# A helical minibinder against a DUF2442 protein

The target was a DUF2442 domain-containing protein from the PVC group of bacteria, and the sequence used may be just one domain of it. The site spanned an acidic stretch of strand, a glycine-rich loop and a helix carrying both kinds of charge.

Target sequence: MGILAPSTDERVKSVRSDCDTLSVDLMDGRTITVPLTWYPRLLNATQEQRDHWELSGGGYGIHWPDVDEDLSTEGLLRGAPAPKSQFIKAKS

Starting design, a 90-residue minibinder: SKKRERQRKLIIKDIKILKKKAKSKSEEELQELVLKIGRDFAIKNGAEELANDKRKAFRYFIRIAEKIKDISEELFKLFRKNGLFRILNQ

Predicted starting complex, target first:
Amino acid sequence: MGILAPSTDERVKSVRSDCDTLSVDLMDGRTITVPLTWYPRLLNATQEQRDHWELSGGGYGIHWPDVDEDLSTEGLLRGAPAPKSQFIKAKS
Amino acid sequence: SKKRERQRKLIIKDIKILKKKAKSKSEEELQELVLKIGRDFAIKNGAEELANDKRKAFRYFIRIAEKIKDISEELFKLFRKNGLFRILNQ
């Protein structure tokens, strides 16, 4: 029995988080883990709020209604954090 | 329903426009076009309160499109191909 070549599928399979990280499993078996500090709205949410996620865009996006946050799997794969406006500017 | 069919026709037109523009426009230009599409769609569909927030209007557009299964797969593949889901991270 041969081994088939993998095909990519960047749609979200599942989402989980802890106090430090967000992990997104893709339908093709990859997992993307990023620091929660990249997403202040998620960092400052309760665990219950972070657990309350839903698929968006046929699975290419994730929406958290309690904190009005959205992420895309394309953005996660590219390493795109939240917009700079959500972060406190460093003083010079 | 007539509302669903009108929405379907609007989205089909948007897909055609995006396919044509994708051949000549940058990712940033396509993102601006899609943000305009989302805003106009929200207004046309009685969700005017969302027109002041382009990201929320875009999310509304996506959610309505998801309900029209025969065209949503084509639209979302087009969005993925052209970097348009990154609007959600903005």
């Amino acid at each position: 029995m041969g081994i088939l070549a993998p095909s990519t599928d960047e749609r979200v399979k599942s989402v989980r988080s802890d106090c430090d990280t967000l992990s997104v499993d893709l339908m093709d078996g990859r997992t993307i883990t990023v620091p929660l500090t990249w997403y202040p709205r998620l960092l400052n949410a309760t665990q219950e709020q972070r657990d309350h996620w839903e698929l968006s865009g046929g699975g290419y996006g994730i929406h958290w209604p309690d904190v009005d946050e959205d992420l895309s799997t394309e953005g996660l794969l590219r390493g795109a954090p939240a917009p700079k406006s959500q972060f406190i500017k460093a003083k010079s | 329903s007539k509302k669903r069919e009108r929405q379907r026709k609007l989205i089909i037109k948007d897909i055609k426009i995006l396919k044509k523009k994708a051949k000549s426009k940058s990712e940033e230009e396509l993102q601006e076009l899609v943000l305009k599409i989302g805003r106009d769609f929200a207004i046309k569909n009685g969700a005017e309160e969302l027109a002041n927030d382009k990201r929320k209007a875009f999310r509304y557009f996506i959610r309505i499109a998801e309900k029209i299964k025969d065209i949503s797969e084509e639209l979302f593949k087009l969005f993925r191909k052209n970097g348009l889901f990154r609007i959600l991270n903005q």

Every structure and binding effect described here is a computational prediction, not a measurement. A script chose the substitutions, and each mutant was built on and compared with the best design so far, called the baseline.

In the starting model, the binder's R55, K56 and R59 formed salt bridges along the acidic strand, at target D68 and D70. Binder E66, F76 and F85 met the loop around target G57 and Y60, while binder E27 and R86 faced the target helix at E74 and R78.

## The target's strands and helix

Predicted binding under R63K was preserved. Binder R63, in helix 3, had formed a salt bridge with target E54 and both packed against and hydrogen-bonded to target H63. Lysine kept the charge but made no lasting contact, while binder R55 picked up packing against target D70. The arginine's contacts therefore seemed dispensable, and the baseline stayed as it was.

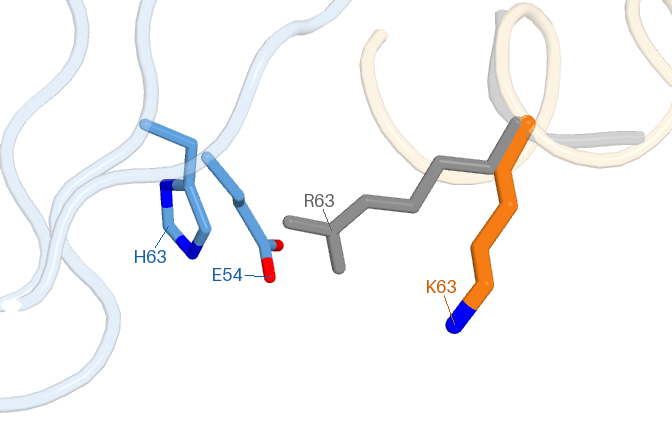
R63K near target E54 and H63, with the old side chain in gray, the new one in orange and target residues in blue. Here and below, any dashes link polar atoms that lie close in one sampled model; the description keeps to bonds found in a majority of the models.

For K56R/R59T/L84Y/R86T, the computed effect on binding was strongly unfavorable. The model could not place this mutant reliably on the target. Binder K56 had paired with target D68, R59 with D68 and D70, and R86 with E74, while L84 only grazed E74. Threonine is too short and uncharged to replace an arginine's salt bridges, but no single substitution could be blamed.

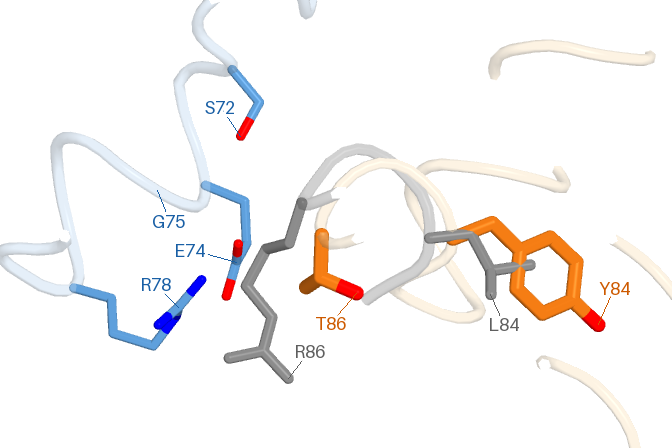
R86T and L84Y near target S72, E74, G75 and R78.

R86L pushed predicted binding upward. Binder R86, in helix 5, had packed against target E74 and R78, forming a salt bridge with the first but bringing its positive charge close to the second. Leucine kept the packing without either charge interaction, so relief from repulsion may have outweighed the lost bridge. Elsewhere, binder E66 gained packing on target S56, and binder N89 lost it on target L71. This mutant became the baseline.

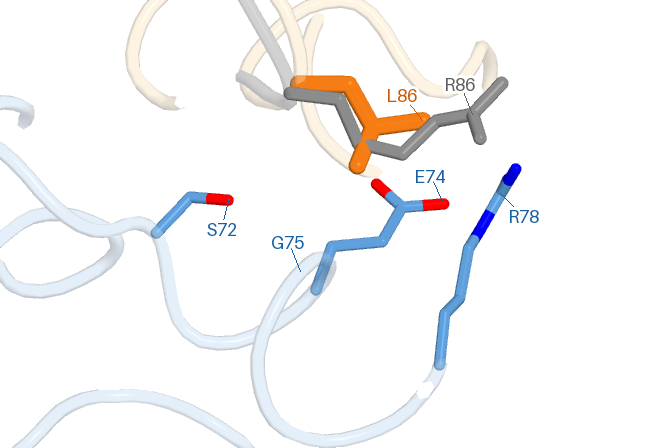
R86L near target S72, E74, G75 and R78.

## The loop around target G57

With F76Y, modelled binding came out far weaker than for the baseline. Binder F76, in helix 4, had rested its ring on target G57 and G58, where the lack of side chains lets a flat group lie close to the backbone. Tyrosine adds only a hydroxyl, yet no dependable binding arrangement emerged. That oxygen may have lacked room or a hydrogen-bond partner, and phenylalanine stayed.

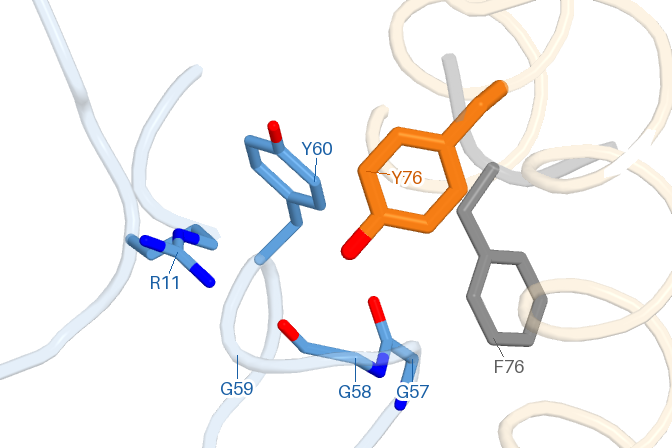
F76Y laid onto the baseline's pose, near target G57, G58, G59 and Y60.

Under E66D, predicted binding held steady. Binder E66, in helix 3, had packed on target S56 and hydrogen-bonded to the G57 backbone. The shorter aspartate packed on G57 and bonded to the backbones of both G57 and G58. Binder L88 also gained packing on target L71, but binder R55 lost its links to target D68 and its salt bridge to D70. Gains and losses may have cancelled, and the substitution was not kept at this point.

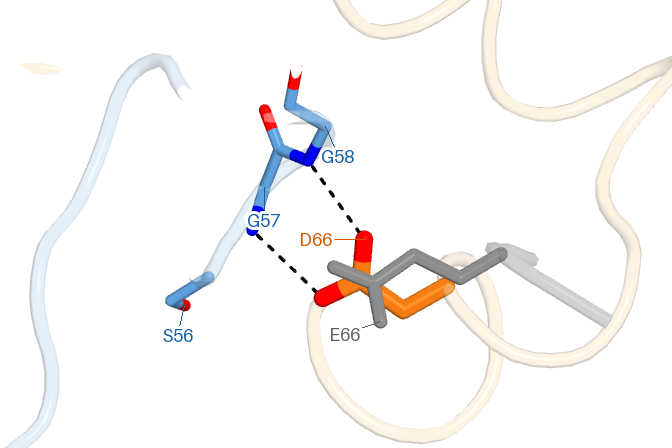
E66D near target S56, G57 and G58.

The predicted effect of V34A/I62L/E66D/L84V on binding was favorable. Binder L62 packed on target G57, which isoleucine had only brushed, and D66 again bonded to the loop's backbone. V84 made glancing contact with target E74, while position 34 had no lasting contact before or after. Binder R80 gained packing and a salt bridge with target E74, and binder R55 moved away from target D68 and R41.

Since E66D alone had been neutral, the gain presumably required at least one of its companions, though which one was unresolved. All four were carried into the new baseline.

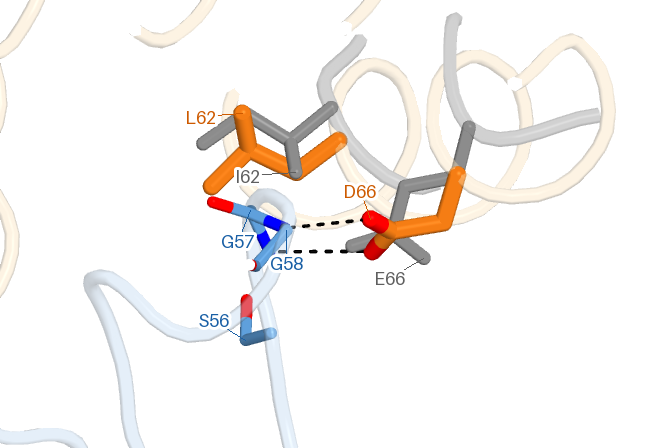
E66D and I62L near target S56, G57 and G58.

## Charges facing the helix and loop

L86E left computed binding essentially where it was. In place of leucine's packing, glutamate formed a salt bridge with target R78 and sat near the like-charged E74, mirroring the original arginine's situation. Binder E27 lost its own bridge to R78, and binder F85 lost a backbone hydrogen bond to target S72. The new bridge seemed to replace an existing one without adding much, and leucine remained.

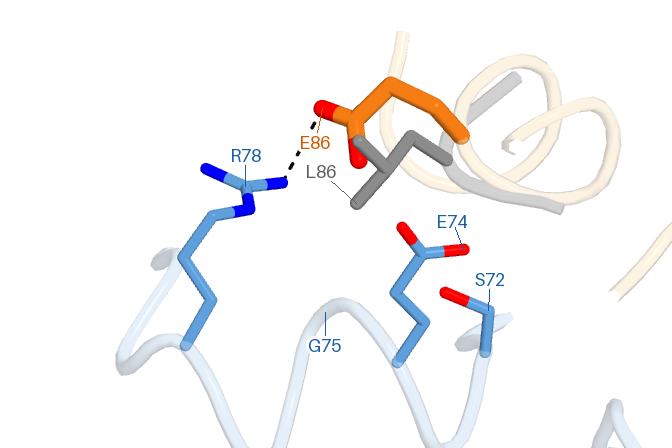
L86E near target S72, E74, G75 and R78.

With D66N, binding was predicted to be far weaker than for the baseline. Asparagine kept the hydrogen bond to the target's G58 backbone but lost both the bond and the packing at G57. A new bond from binder R59 to the target's D68 backbone did not make up for this.

Asparagine is nearly the same size as aspartate, but swaps a charged oxygen for a hydrogen-bond donor. Since glutamate and aspartate had performed alike, the loop probably favored a carboxylate, a strong acceptor for backbone NH groups. D66 stayed.

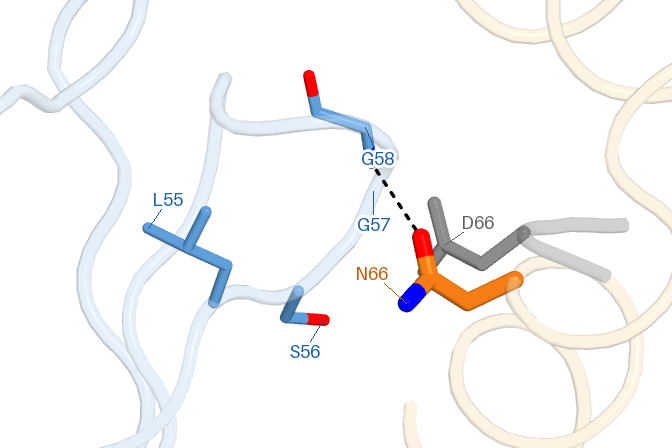
D66N near target L55, S56, G57 and G58.

Modelled binding under D66N/S72D/R80K/L86K was severely impaired. No reliable complex was found, so only the old contacts offered clues. Binder R80 had bridged target E10 and E74 and packed on Y60, L86 had lain against E74 and R78, and the binder's own S72 had made no lasting contact. D66N had already been very costly alone, leaving the other substitutions impossible to judge.

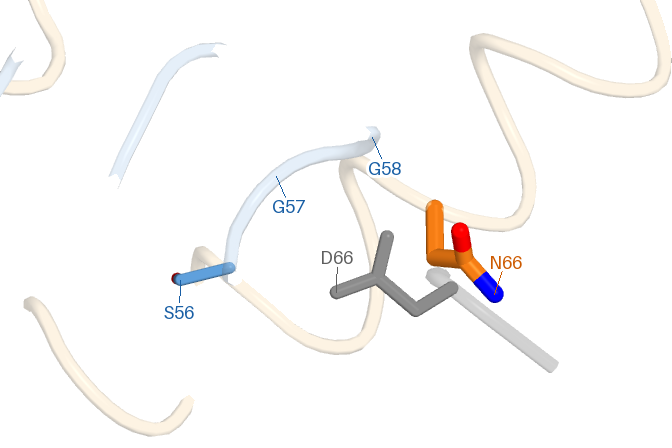
D66N laid onto the baseline's pose, near target S56, G57 and G58.

For E27A/L62V/D66A/R80S, the expected effect on binding was heavily unfavorable. Every side chain became smaller, and the mutant found no convincing position on the target. The substitutions removed the groups that binder E27 and R80 had used for salt bridges and D66 for backbone hydrogen bonds, and shortened L62 beside target G57. Any of these could have contributed, and none was kept.

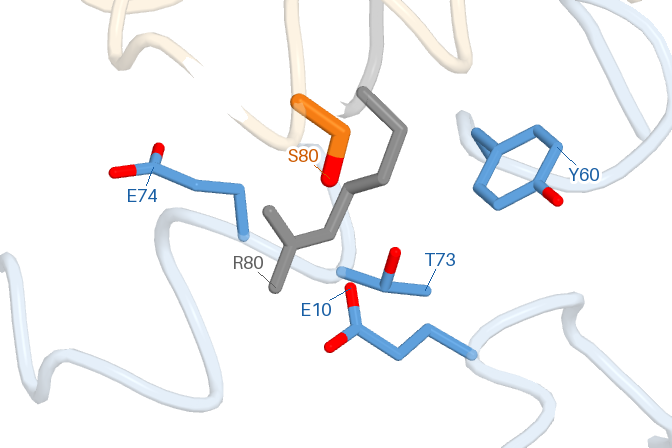
R80S near target E10, Y60, T73 and E74.

## Helix 5 and its neighbors

F85L moved predicted binding neither up nor down to any real extent. Binder F85 had packed on target G57 and Y60. Leucine lost G57 but kept Y60, along with the backbone hydrogen bond to target S72. Binder R63 gained a hydrogen bond to target S56, and binder N89 packed on S72. A smaller hydrophobic group apparently sufficed here, though the baseline retained phenylalanine.

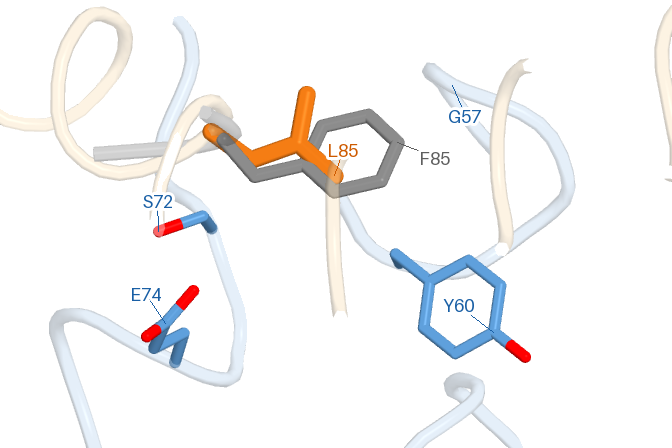
F85L near target G57, Y60, S72 and E74.

With L88F, computed binding came out about equal to the baseline's. Binder L88 had packed on target D70 and S72, whereas the larger ring lay against D70 and L71. Binder D66 meanwhile lost its contacts with target G57 and G58. The contacts did not explain why that loss was tolerated when D66N had cost so much. Leucine was retained.

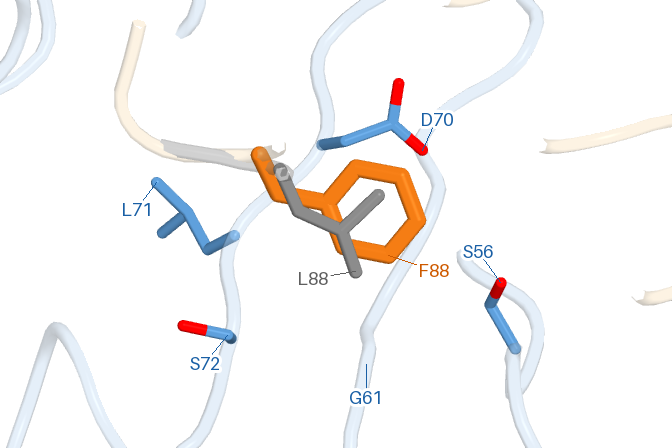
L88F near target D70, L71 and S72.

Predicted binding under D66Q/K77L/G83R/L88K was badly impaired, and the model settled on no clear complex. Glutamine removed the carboxylate facing the target's glycine loop, and lysine put a charge where leucine had packed on the strand. Binder K77 had only skimmed target Y60, as G83 had E74 and R78. The result fitted a need for an acid at position 66 without isolating it, and the mutant was dropped.

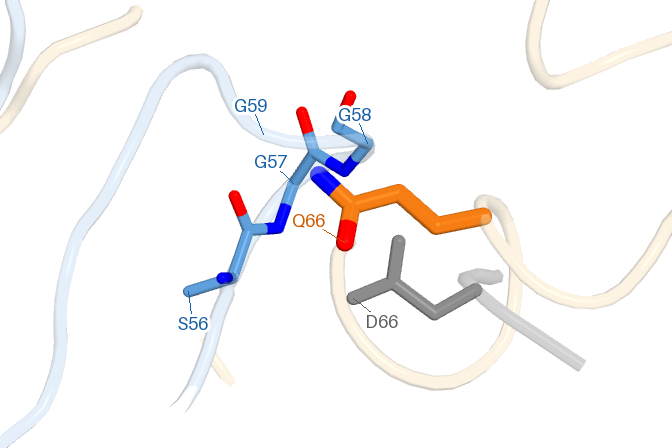
D66Q laid onto the baseline's pose, near target S56, G57, G58 and G59.

The computed effect of V84Y/F85R/L86R/Q90L on binding was sharply unfavorable. Again, the binder could not be placed with any certainty. Arginines replaced the hydrophobic side chains that had covered target G57, Y60, E74 and R78, while binder V84 and Q90 had been marginal contacts with target E74 and P83. Burying charge at position 85 was one plausible cause, but the substitutions could not be separated, and the baseline stood.

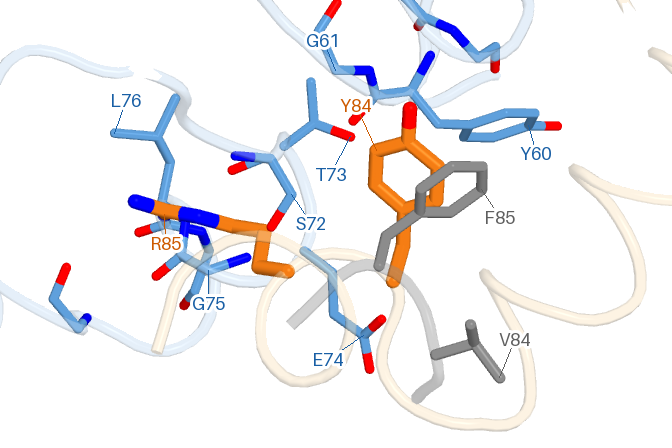
F85R and V84Y laid onto the baseline's pose, near target G57, Y60, S72, E74 and G75.

## Behind the contact surface

L35I pushed modelled binding upward. Position 35, in binder helix 2, made no lasting target contact with either side chain. Binder R55, however, regained its salt bridge and backbone hydrogen bond with target D68, while again approaching the like-charged R41. Isoleucine branches closer to the backbone and may have shifted how the helices packed, but the contacts offered no direct explanation. This mutant became the baseline.

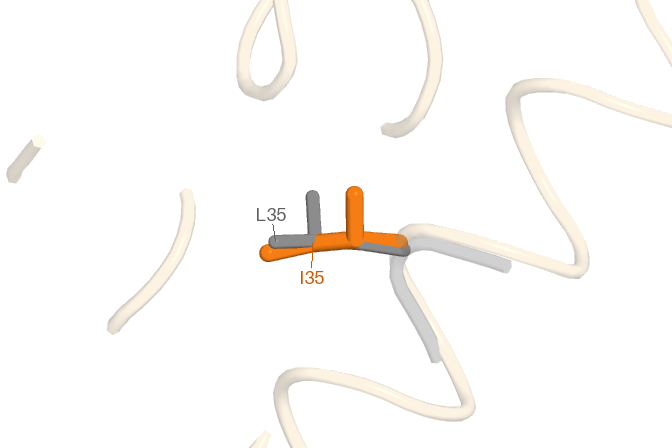
L35I, with no target residue close enough to be drawn.

With E48P, predicted binding came out about equal to the baseline's. Position 48 lay in a binder loop, and neither residue engaged the target. The loop apparently accepted both proline's rigid backbone and the loss of a charge, and the substitution was not adopted.

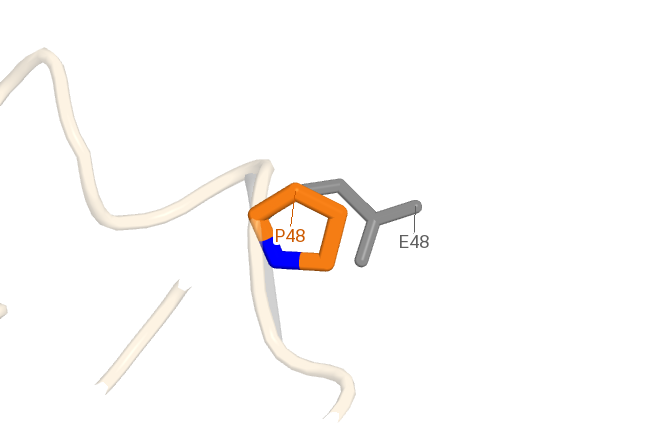
E48P, with no target residue close enough to be drawn.

## What this target wants from a binder

The best design carried V34A/L35I/I62L/E66D/L84V/R86L. It was predicted to bind far better than the starting design, with a confidently modelled interface.

Final sequence: SKKRERQRKLIIKDIKILKKKAKSKSEEELQELAIKIGRDFAIKNGAEELANDKRKAFRYFLRIADKIKDISEELFKLFRKNGVFLILNQ

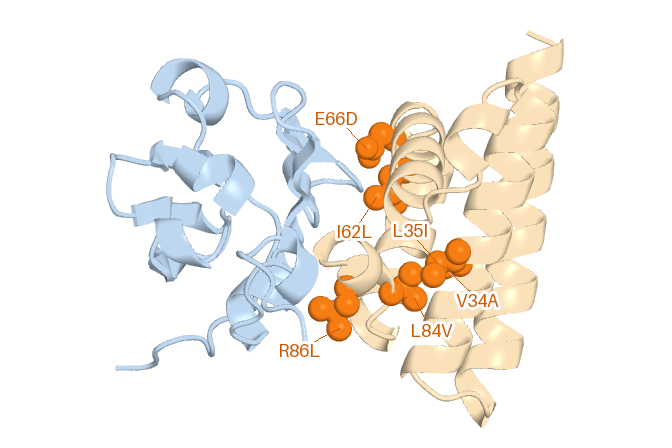
The final complex, with the target in pale blue, the binder in pale orange and side chains that differ from the start as orange spheres.

The predictions favored a close fit to the target's glycine loop, with phenylalanine at binder position 76 and an acid, either aspartate or glutamate, at 66. These gave the clearest warnings, since F76Y and D66N each caused a large predicted loss alone. Leucine at 62 added packing on the loop, though its benefit was never isolated.

Along the target's acidic strand, the best model used binder R55, K56 and R59 to pair with D68 and D70, and N89 to hydrogen-bond with S72. Binder R80 bridged target E10 and E74, and binder E27 paired with target R78. None of these residues was changed alone, so their individual worth remained uncertain.

On helix 5, the predictions supported hydrophobic side chains, with leucine and phenylalanine interchangeable at 85 and 88. At 86, facing the opposite charges of target E74 and R78, leucine beat arginine and glutamate offered no further gain. Behind the interface, isoleucine was favored at 35. The changes to avoid were a hydroxyl on the ring at 76, loss of the acid at 66, and replacing several contact residues at once with very different chemistry.